# A minibinder against a Jiella response regulator

The target was a response regulator transcription factor from Jiella, possibly a single domain of it.

Target sequence: MGNFAEIPSVFCICRDTAERDCYVEYGRALVWQVWTSLDCDEATDELEIRTFDVLVIAGMVQNTLGATLLERIRNKPGPNQITPAILVVDHKNISEAAALGRRDHINIEHIEFGQMLMSSFRIIITGIIAGKIKESGSADRPAL

Starting binder sequence: MSERERRARELAELHLSAIEGWEGGDKELTIRFPGFVFISRGRRLRIRAADEREAFEVSDLSDPEEVAEALLRAMEAAE

Here is the predicted structure of the unmutated complex.
Amino acid sequence: MGNFAEIPSVFCICRDTAERDCYVEYGRALVWQVWTSLDCDEATDELEIRTFDVLVIAGMVQNTLGATLLERIRNKPGPNQITPAILVVDHKNISEAAALGRRDHINIEHIEFGQMLMSSFRIIITGIIAGKIKESGSADRPAL
Amino acid sequence: MSERERRARELAELHLSAIEGWEGGDKELTIRFPGFVFISRGRRLRIRAADEREAFEVSDLSDPEEVAEALLRAMEAAE
Repeated sequence: MGNFAEIPSVFCICRDTAERDCYVEYGRALVWQVWTSLDCDEATDELEIRTFDVLVIAGMVQNTLGATLLERIRNKPGPNQITPAILVVDHKNISEAAALGRRDHINIEHIEFGQMLMSSFRIIITGIIAGKIKESGSADRPAL
Repeated sequence: MSERERRARELAELHLSAIEGWEGGDKELTIRFPGFVFISRGRRLRIRAADEREAFEVSDLSDPEEVAEALLRAMEAAE
């Protein structure tokens, strides 16, 4: 009899190695499947072949706004076309993230200003995943 | 102008810039700053300290002074 809970899978597209290293450590400490990338093309390629529970995207990746990268992911069919996203922003890119987050089809669940601490990472991502289960759990409604 | 007031104005301006042109809808958008959470839906805005339950509502989402004042109240509640 194995694990009765699904292990969260999170893809983190990071602004720099320091942020990547934080998320790798969070994944180790939480015993979650955390994938990371510092490269827009690498991230795009992986997101075209594998579905994740949550995306965590920096406000700027290489020289591309994270909001722009997310919009590209949403604009074509793929396994992460509707995957809930968190944007981690600073003062230079919060406006674009917030503007995108108000559009219904983009599915930004949370915007974090500055750095995402492990406690926030755990609580927010767990809440997003739990919300997805409740919505999809229409098939689990009690019989009446 | 105090450091708290300067930070409140900076955050208020960042948020107002982000909501420029927002006409509302049922979508809720949550933005978390260090120590604060901004929760907007339609033209309503709620601001609270991250670890507090008390939220300070803003009746004019586009009014920078009202946003800054609500944020200052949230900062004071967190002390």

All structures here were predicted, and every binding outcome was inferred from them rather than measured.

## The binder's second helix and a nearby loop

Step 1 made the binder swaps S62R+E66A, which appeared to boost predicted binding. The starting binder could not be placed reliably on the target, whereas this variant could. Neither R62, in a loop, nor A66, in the second helix, kept a consistent hold on the target, so direct contacts did not explain the gain. The variant became the working design, the best so far and the basis for further swaps.

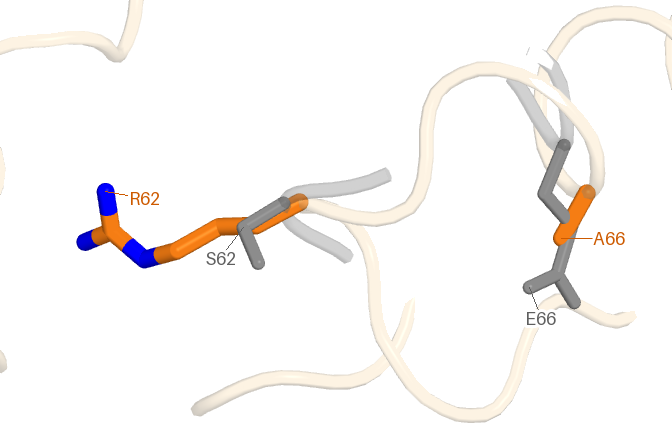
The binder swaps S62R+E66A, with old side chains gray and new ones orange; target residues, blue in close-ups, were too distant to be drawn here. Only one of the repeated predictions is pictured each time, with dashes for its possible hydrogen bonds; only those that persist from model to model count as bonds in the text.

## Along the target helix from I94 to R102

Step 2 tried I19A+L29I, and the binder ended up binding worse in the prediction. In its first helix, I19 had rested against the target's R102, which alanine hardly reached. In its first strand, L29 had covered the target's A98, G101, R102 and I111, while isoleucine kept only G101 and I111. The first helix also lost contacts with the target's I94 and S95. Either swap may have loosened the fit, and both were dropped.

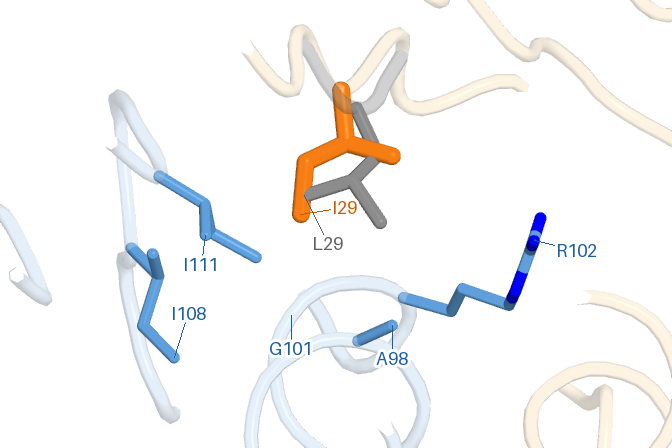
The binder swap L29I with target residues A98, G101, R102, I108 and I111.

In step 3, W22F+P34L lowered the computed affinity greatly. These binder loop residues had touched separate parts of the target, W22 at R102 and P34 at F113, and the variant had no dependable placement. A smaller aromatic face or the loss of proline's rigidity could have been responsible. Neither swap was kept.

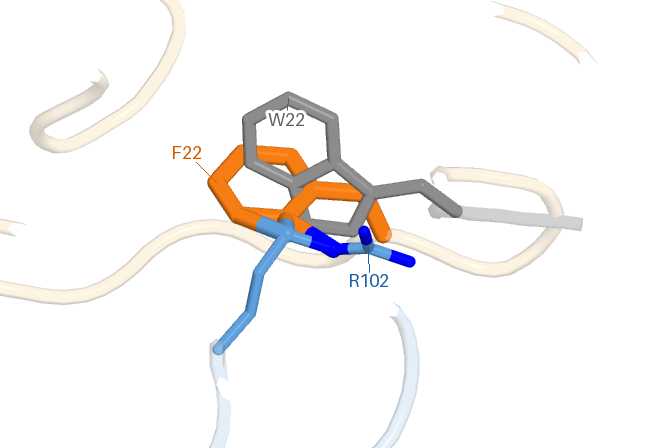
The binder swap W22F beside the target's R102.

Adding S17K+G25S in step 4 made predicted binding much tighter. Binder position 17 hydrogen-bonded to the target's S95 through the backbone both before and after, and loop position 25 still only grazed the target's R102. Elsewhere, the binder's T30 gained contact with the target's H110, while its K27 left the target's D104. These modest shifts did not readily explain so large a gain. Both swaps entered the working design.

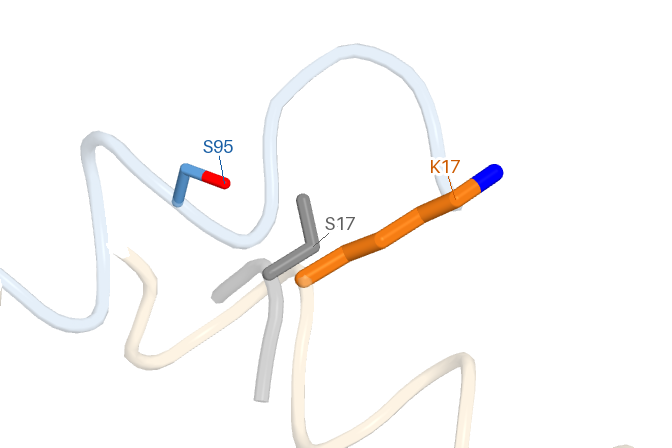
The binder swap S17K beside the target's S95.

Relative to the working design, W22Y+L29A in step 5 made the modelled interaction far weaker. Tyrosine still lay against the target's R102, but alanine gave up leucine's contacts with the target's A98, G101 and I111 and scarcely reached R102. The binder's K27 also lost the target's G101 and R102, and new contacts with the target's I94 and S95 did not compensate. Lost nonpolar bulk at position 29 seemed the likelier cause, though it was not isolated. The pair was discarded.

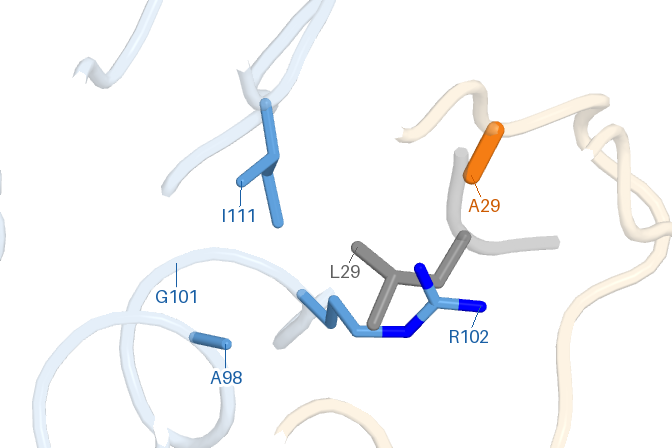
The binder swap L29A with target residues A98, G101, R102 and I111.

Predicted binding after L29R+I31M, step 6, deteriorated sharply. The binder's L29 and I31 had both met the target's I111, with L29 also covering the target helix, and no reliable complex emerged once they were replaced. Arginine may have put a charge where a nonpolar group fitted, while methionine exchanged a branched, strand-favoring side chain for a flexible one. The working design stayed unchanged.

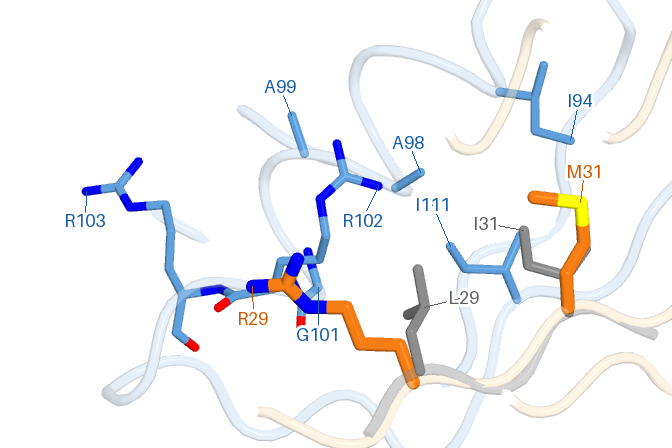
The binder swaps L29R+I31M, overlaid on the earlier design's pose, with target residues including I94, A98, G101, R102 and I111.

## Around the target's I94, I111 and R102

In step 7, W22A+I31F appeared about neutral for predicted binding. Phenylalanine kept isoleucine's contact with the target's I111 and extended to its I94 and A98, while alanine at binder position 22 still touched the target's R102. The binder's L29 gained the target's I108, and its K27 lost the target's G101. Both swaps may have been tolerated, or their effects may have cancelled. Neither was carried forward.

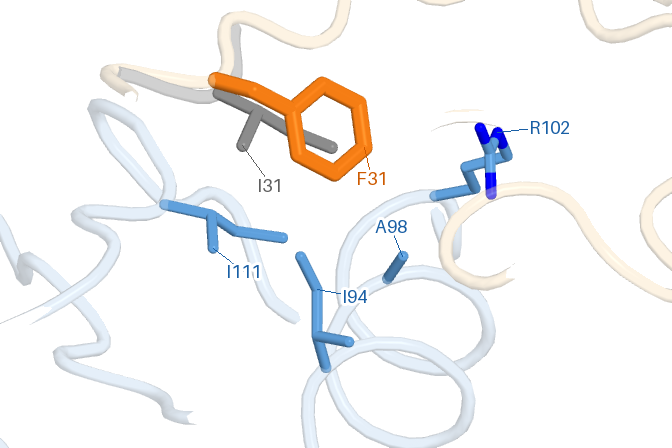
The binder swap I31F with target residues I94, A98, R102 and I111.

With A18E+I31M in step 8, the binder ended up with far worse predicted binding. Its A18 had sat against the target's I94, and its I31 against the target's I111, but the variant could not be positioned with confidence. A larger, charged glutamate plausibly suited I94 poorly. However, I31M had also been part of the loss in step 6, so the cause remained uncertain. Both were set aside.

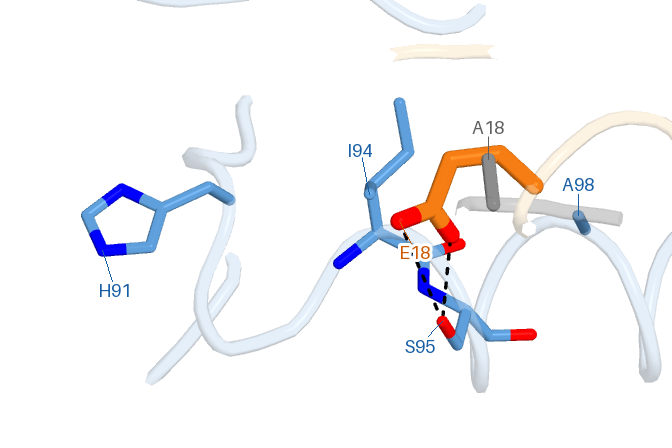
The binder swap A18E with target residues H91, I94, S95 and A98.

In step 9, K17R+I31F lowered the computed affinity steeply. Arginine kept the backbone hydrogen bond to the target's S95 and added a bond to the backbone of its H91. Phenylalanine met the target's A98 and I111, while the binder's L29 lost A98. The ring may have competed with leucine here, but I31F had been part of a neutral pair in step 7, so it could not simply take the blame. The pair was dropped.

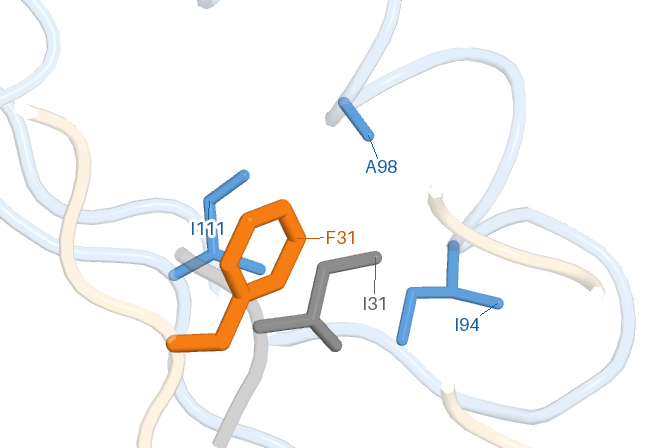
The binder swap I31F with target residues I94, A98 and I111.

Adding S25E+A68L in step 10 made predicted binding tighter. Where serine had only brushed the target's R102, the longer, negatively charged glutamate lay against it and formed a salt bridge. The binder's K17 also gained a hydrogen bond to the target's H91 backbone, and its I31 reached the target's I94. Binder position 68, in the second helix, made no lasting target contact as either residue. The salt bridge was the most direct explanation, although leucine could have helped through the fold. Both swaps joined the working design.

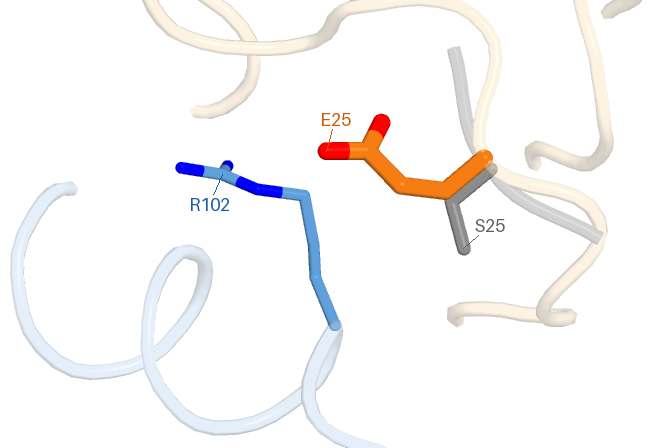
The binder swap S25E beside the target's R102.

## The target strand from H110 to F113 and its surroundings

Compared with this working design, E28V+F33I in step 11 made the modelled interaction much weaker. The binder's E28 had no persistent target partner, but its F33, in the first strand, had nestled against the target's I94 and F113. The variant found no trustworthy placement. Isoleucine may have been unable to fill the aromatic ring's place, though an effect of E28V on its loop was also possible. Neither was retained.

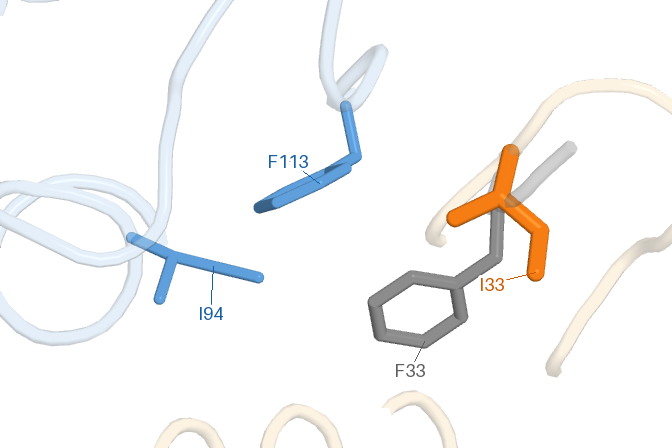
The binder swap F33I with target residues I94 and F113.

After A18T+R32L in step 12, predicted binding deteriorated greatly. The binder's R32 had paired its backbone with the target's I111 and F113, laid its side chain along the target's H110, E112 and I124, and formed a salt bridge with E112. Leucine kept the backbone pairing but lost H110 and the bridge, suggesting that arginine's charge and reach mattered. Threonine still touched the target's I94, yet the salt bridge to R102, the H91 bond and the I31 contact gained in step 10 all disappeared. Both swaps were rejected.

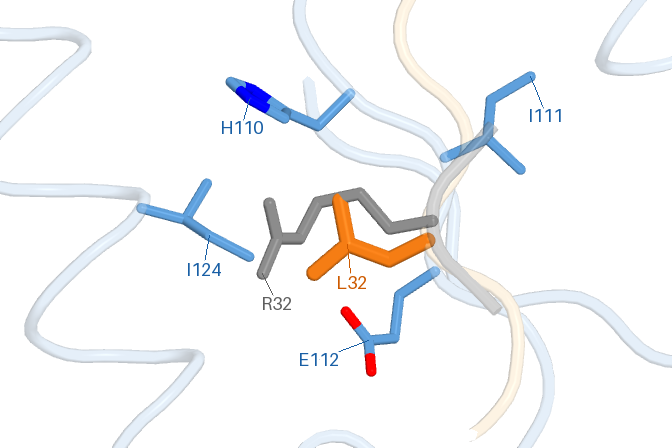
The binder swap R32L with target residues H110, I111, E112 and I124.

In step 13, A18R+R41Q cut the computed affinity severely, leaving no reliable bound arrangement. The binder's R41, in its second strand, had made no regular target contact, whereas its A18 had adjoined the target's I94. A long, charged arginine in alanine's small space was therefore the more plausible problem. The working design was left as it stood.

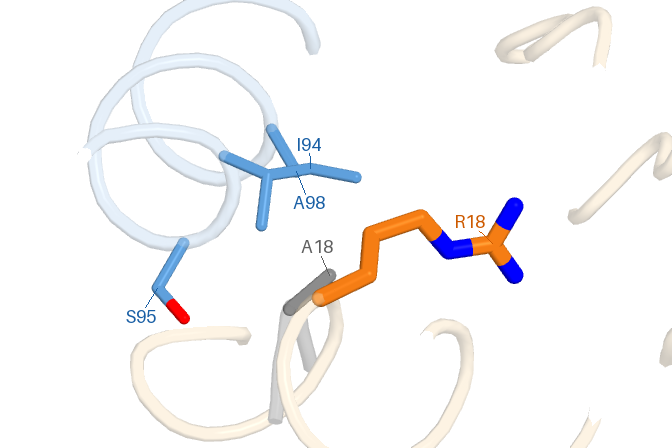
The binder swap A18R with target residues I94, S95 and A98.

As for P34S+R41H in step 14, the binder ended up binding far worse in the prediction. Its P34 had by now only a glancing contact with the target's F113, which serine did not sustain, and neither residue at position 41 engaged the target consistently. The binder's K17 lost its bond to the target's H91, and its I31 lost the target's I94. The swapped residues' own contacts explained little, so a change in loop shape or fold may have been involved. The pair was not kept.

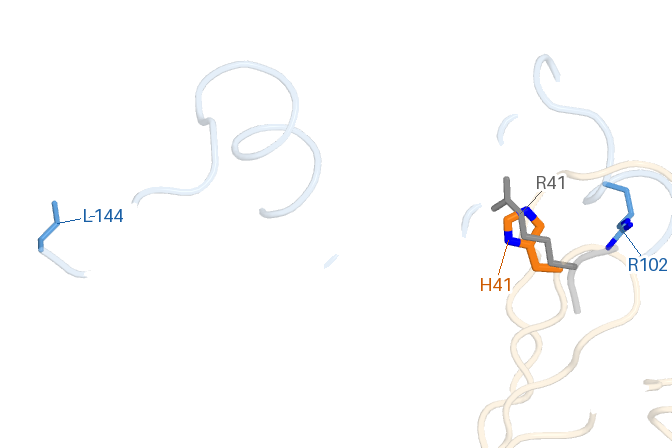
The binder swap R41H with target residues R102 and L144.

In step 15, I31V+F33I lowered the expected affinity by a wide margin. The binder's I31 and F33 had together covered the target's I94, I111 and F113, and the variant could not be placed convincingly. Both replacements were nonpolar but smaller, which suggested that this patch needed size and shape as well as hydrophobicity. Both were discarded.

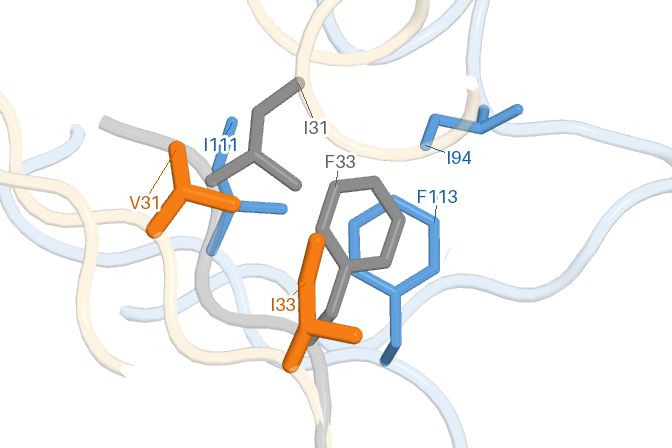
The binder swaps I31V+F33I with target residues I94, I111 and F113.

Adding L29Y+F33Y in step 16 made predicted binding far weaker, again without a dependable complex. Tyrosine may have been too bulky for leucine's place against the target's A98, G101 and I111. At binder position 33, it added a hydroxyl to a ring that had faced the target's nonpolar I94 and F113, and burying such a group without a partner is generally costly. Neither swap was adopted.

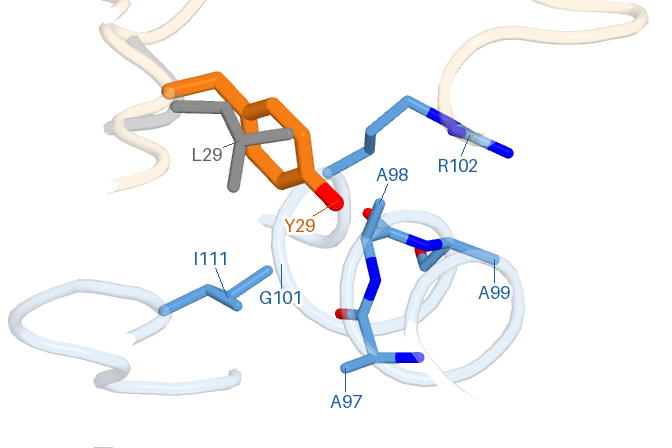
The binder swap L29Y, overlaid on the earlier design's pose, with target residues including A98, G101, R102 and I111.

Relative to the working design, A18E+R32W in step 17 made the modelled interaction much weaker, and the binder's position became uncertain. Glutamate again brought charge to the site beside the target's I94, while tryptophan could not reproduce arginine's salt bridge with the target's E112. Either could have accounted for the loss, and both were dropped.

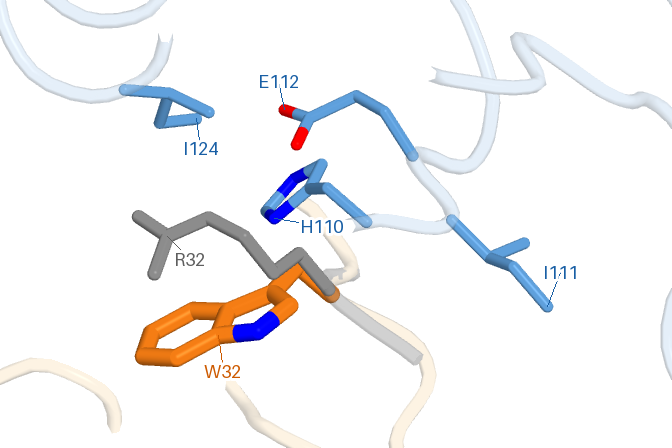
The binder swap R32W with target residues H110, I111, E112 and I124.

Predicted binding after A18Q+R32T, step 18, deteriorated heavily. Glutamine still met the target's I94, and threonine kept the backbone pairing and hydrogen-bonded to the target's H110. The binder's K27 even gained bonds to the target backbone at G101 and I108. However, the salt bridges with the target's E112 and R102 vanished, along with the contact to its I124, the bond to its H91 and the binder's I31 contact with I94. The new hydrogen bonds apparently could not replace these, and the pair was set aside.

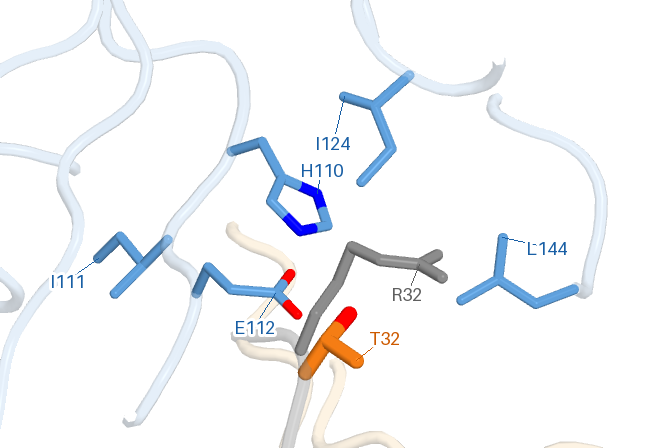
The binder swap R32T with target residues including H110, I111, E112 and I124.

## The interface as a whole

The best design was the one from step 10. It carried S17K+G25E+S62R+E66A+A68L and was predicted to bind far better than the start, with a confidently modelled interface.

Final binder sequence: MSERERRARELAELHLKAIEGWEGEDKELTIRFPGFVFISRGRRLRIRAADEREAFEVSDLRDPEAVLEALLRAMEAAE

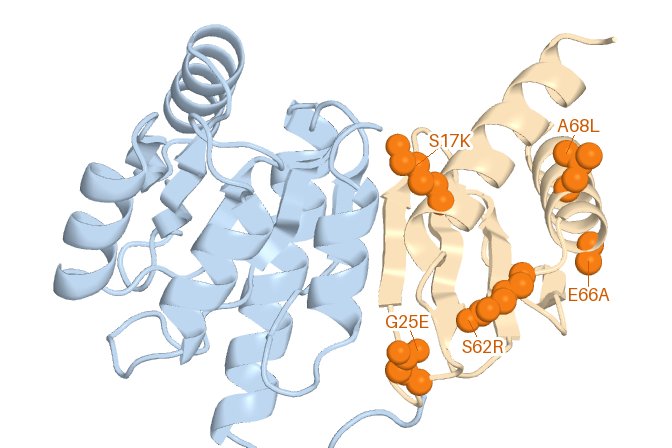
The whole final complex, with the target pale blue, the binder pale orange and the side chains that differ from the start as orange spheres.

Because swaps always came in pairs, the preferences at single positions remained inferences. The predictions favored a binder strand whose backbone paired, through T30 and R32, with the target's I111 and F113. Along it they favored leucine at 29, isoleucine at 31 and phenylalanine at 33, covering the target's I94, A98, G101, I111 and F113, and a long, positive arginine at 32 facing the target's E112. In the binder's first helix, L14 met the target's H91 and F113, K17 hydrogen-bonded to its H91 and S95, and a small alanine at 18 suited its I94. The target's R102 was best served by an acidic residue at binder position 25, accompanied by W22 and K27, although tryptophan was dispensable in one pairing.

The predictions disfavored pairs that enlarged or charged binder position 18, reshaped L29 or F33, removed R32 or replaced the loop proline at 34. At position 31, methionine and valine appeared only in losing pairs, and phenylalanine brought no net gain. Overall, they favored a closely fitted nonpolar patch flanked by salt bridges to the target's R102 and E112.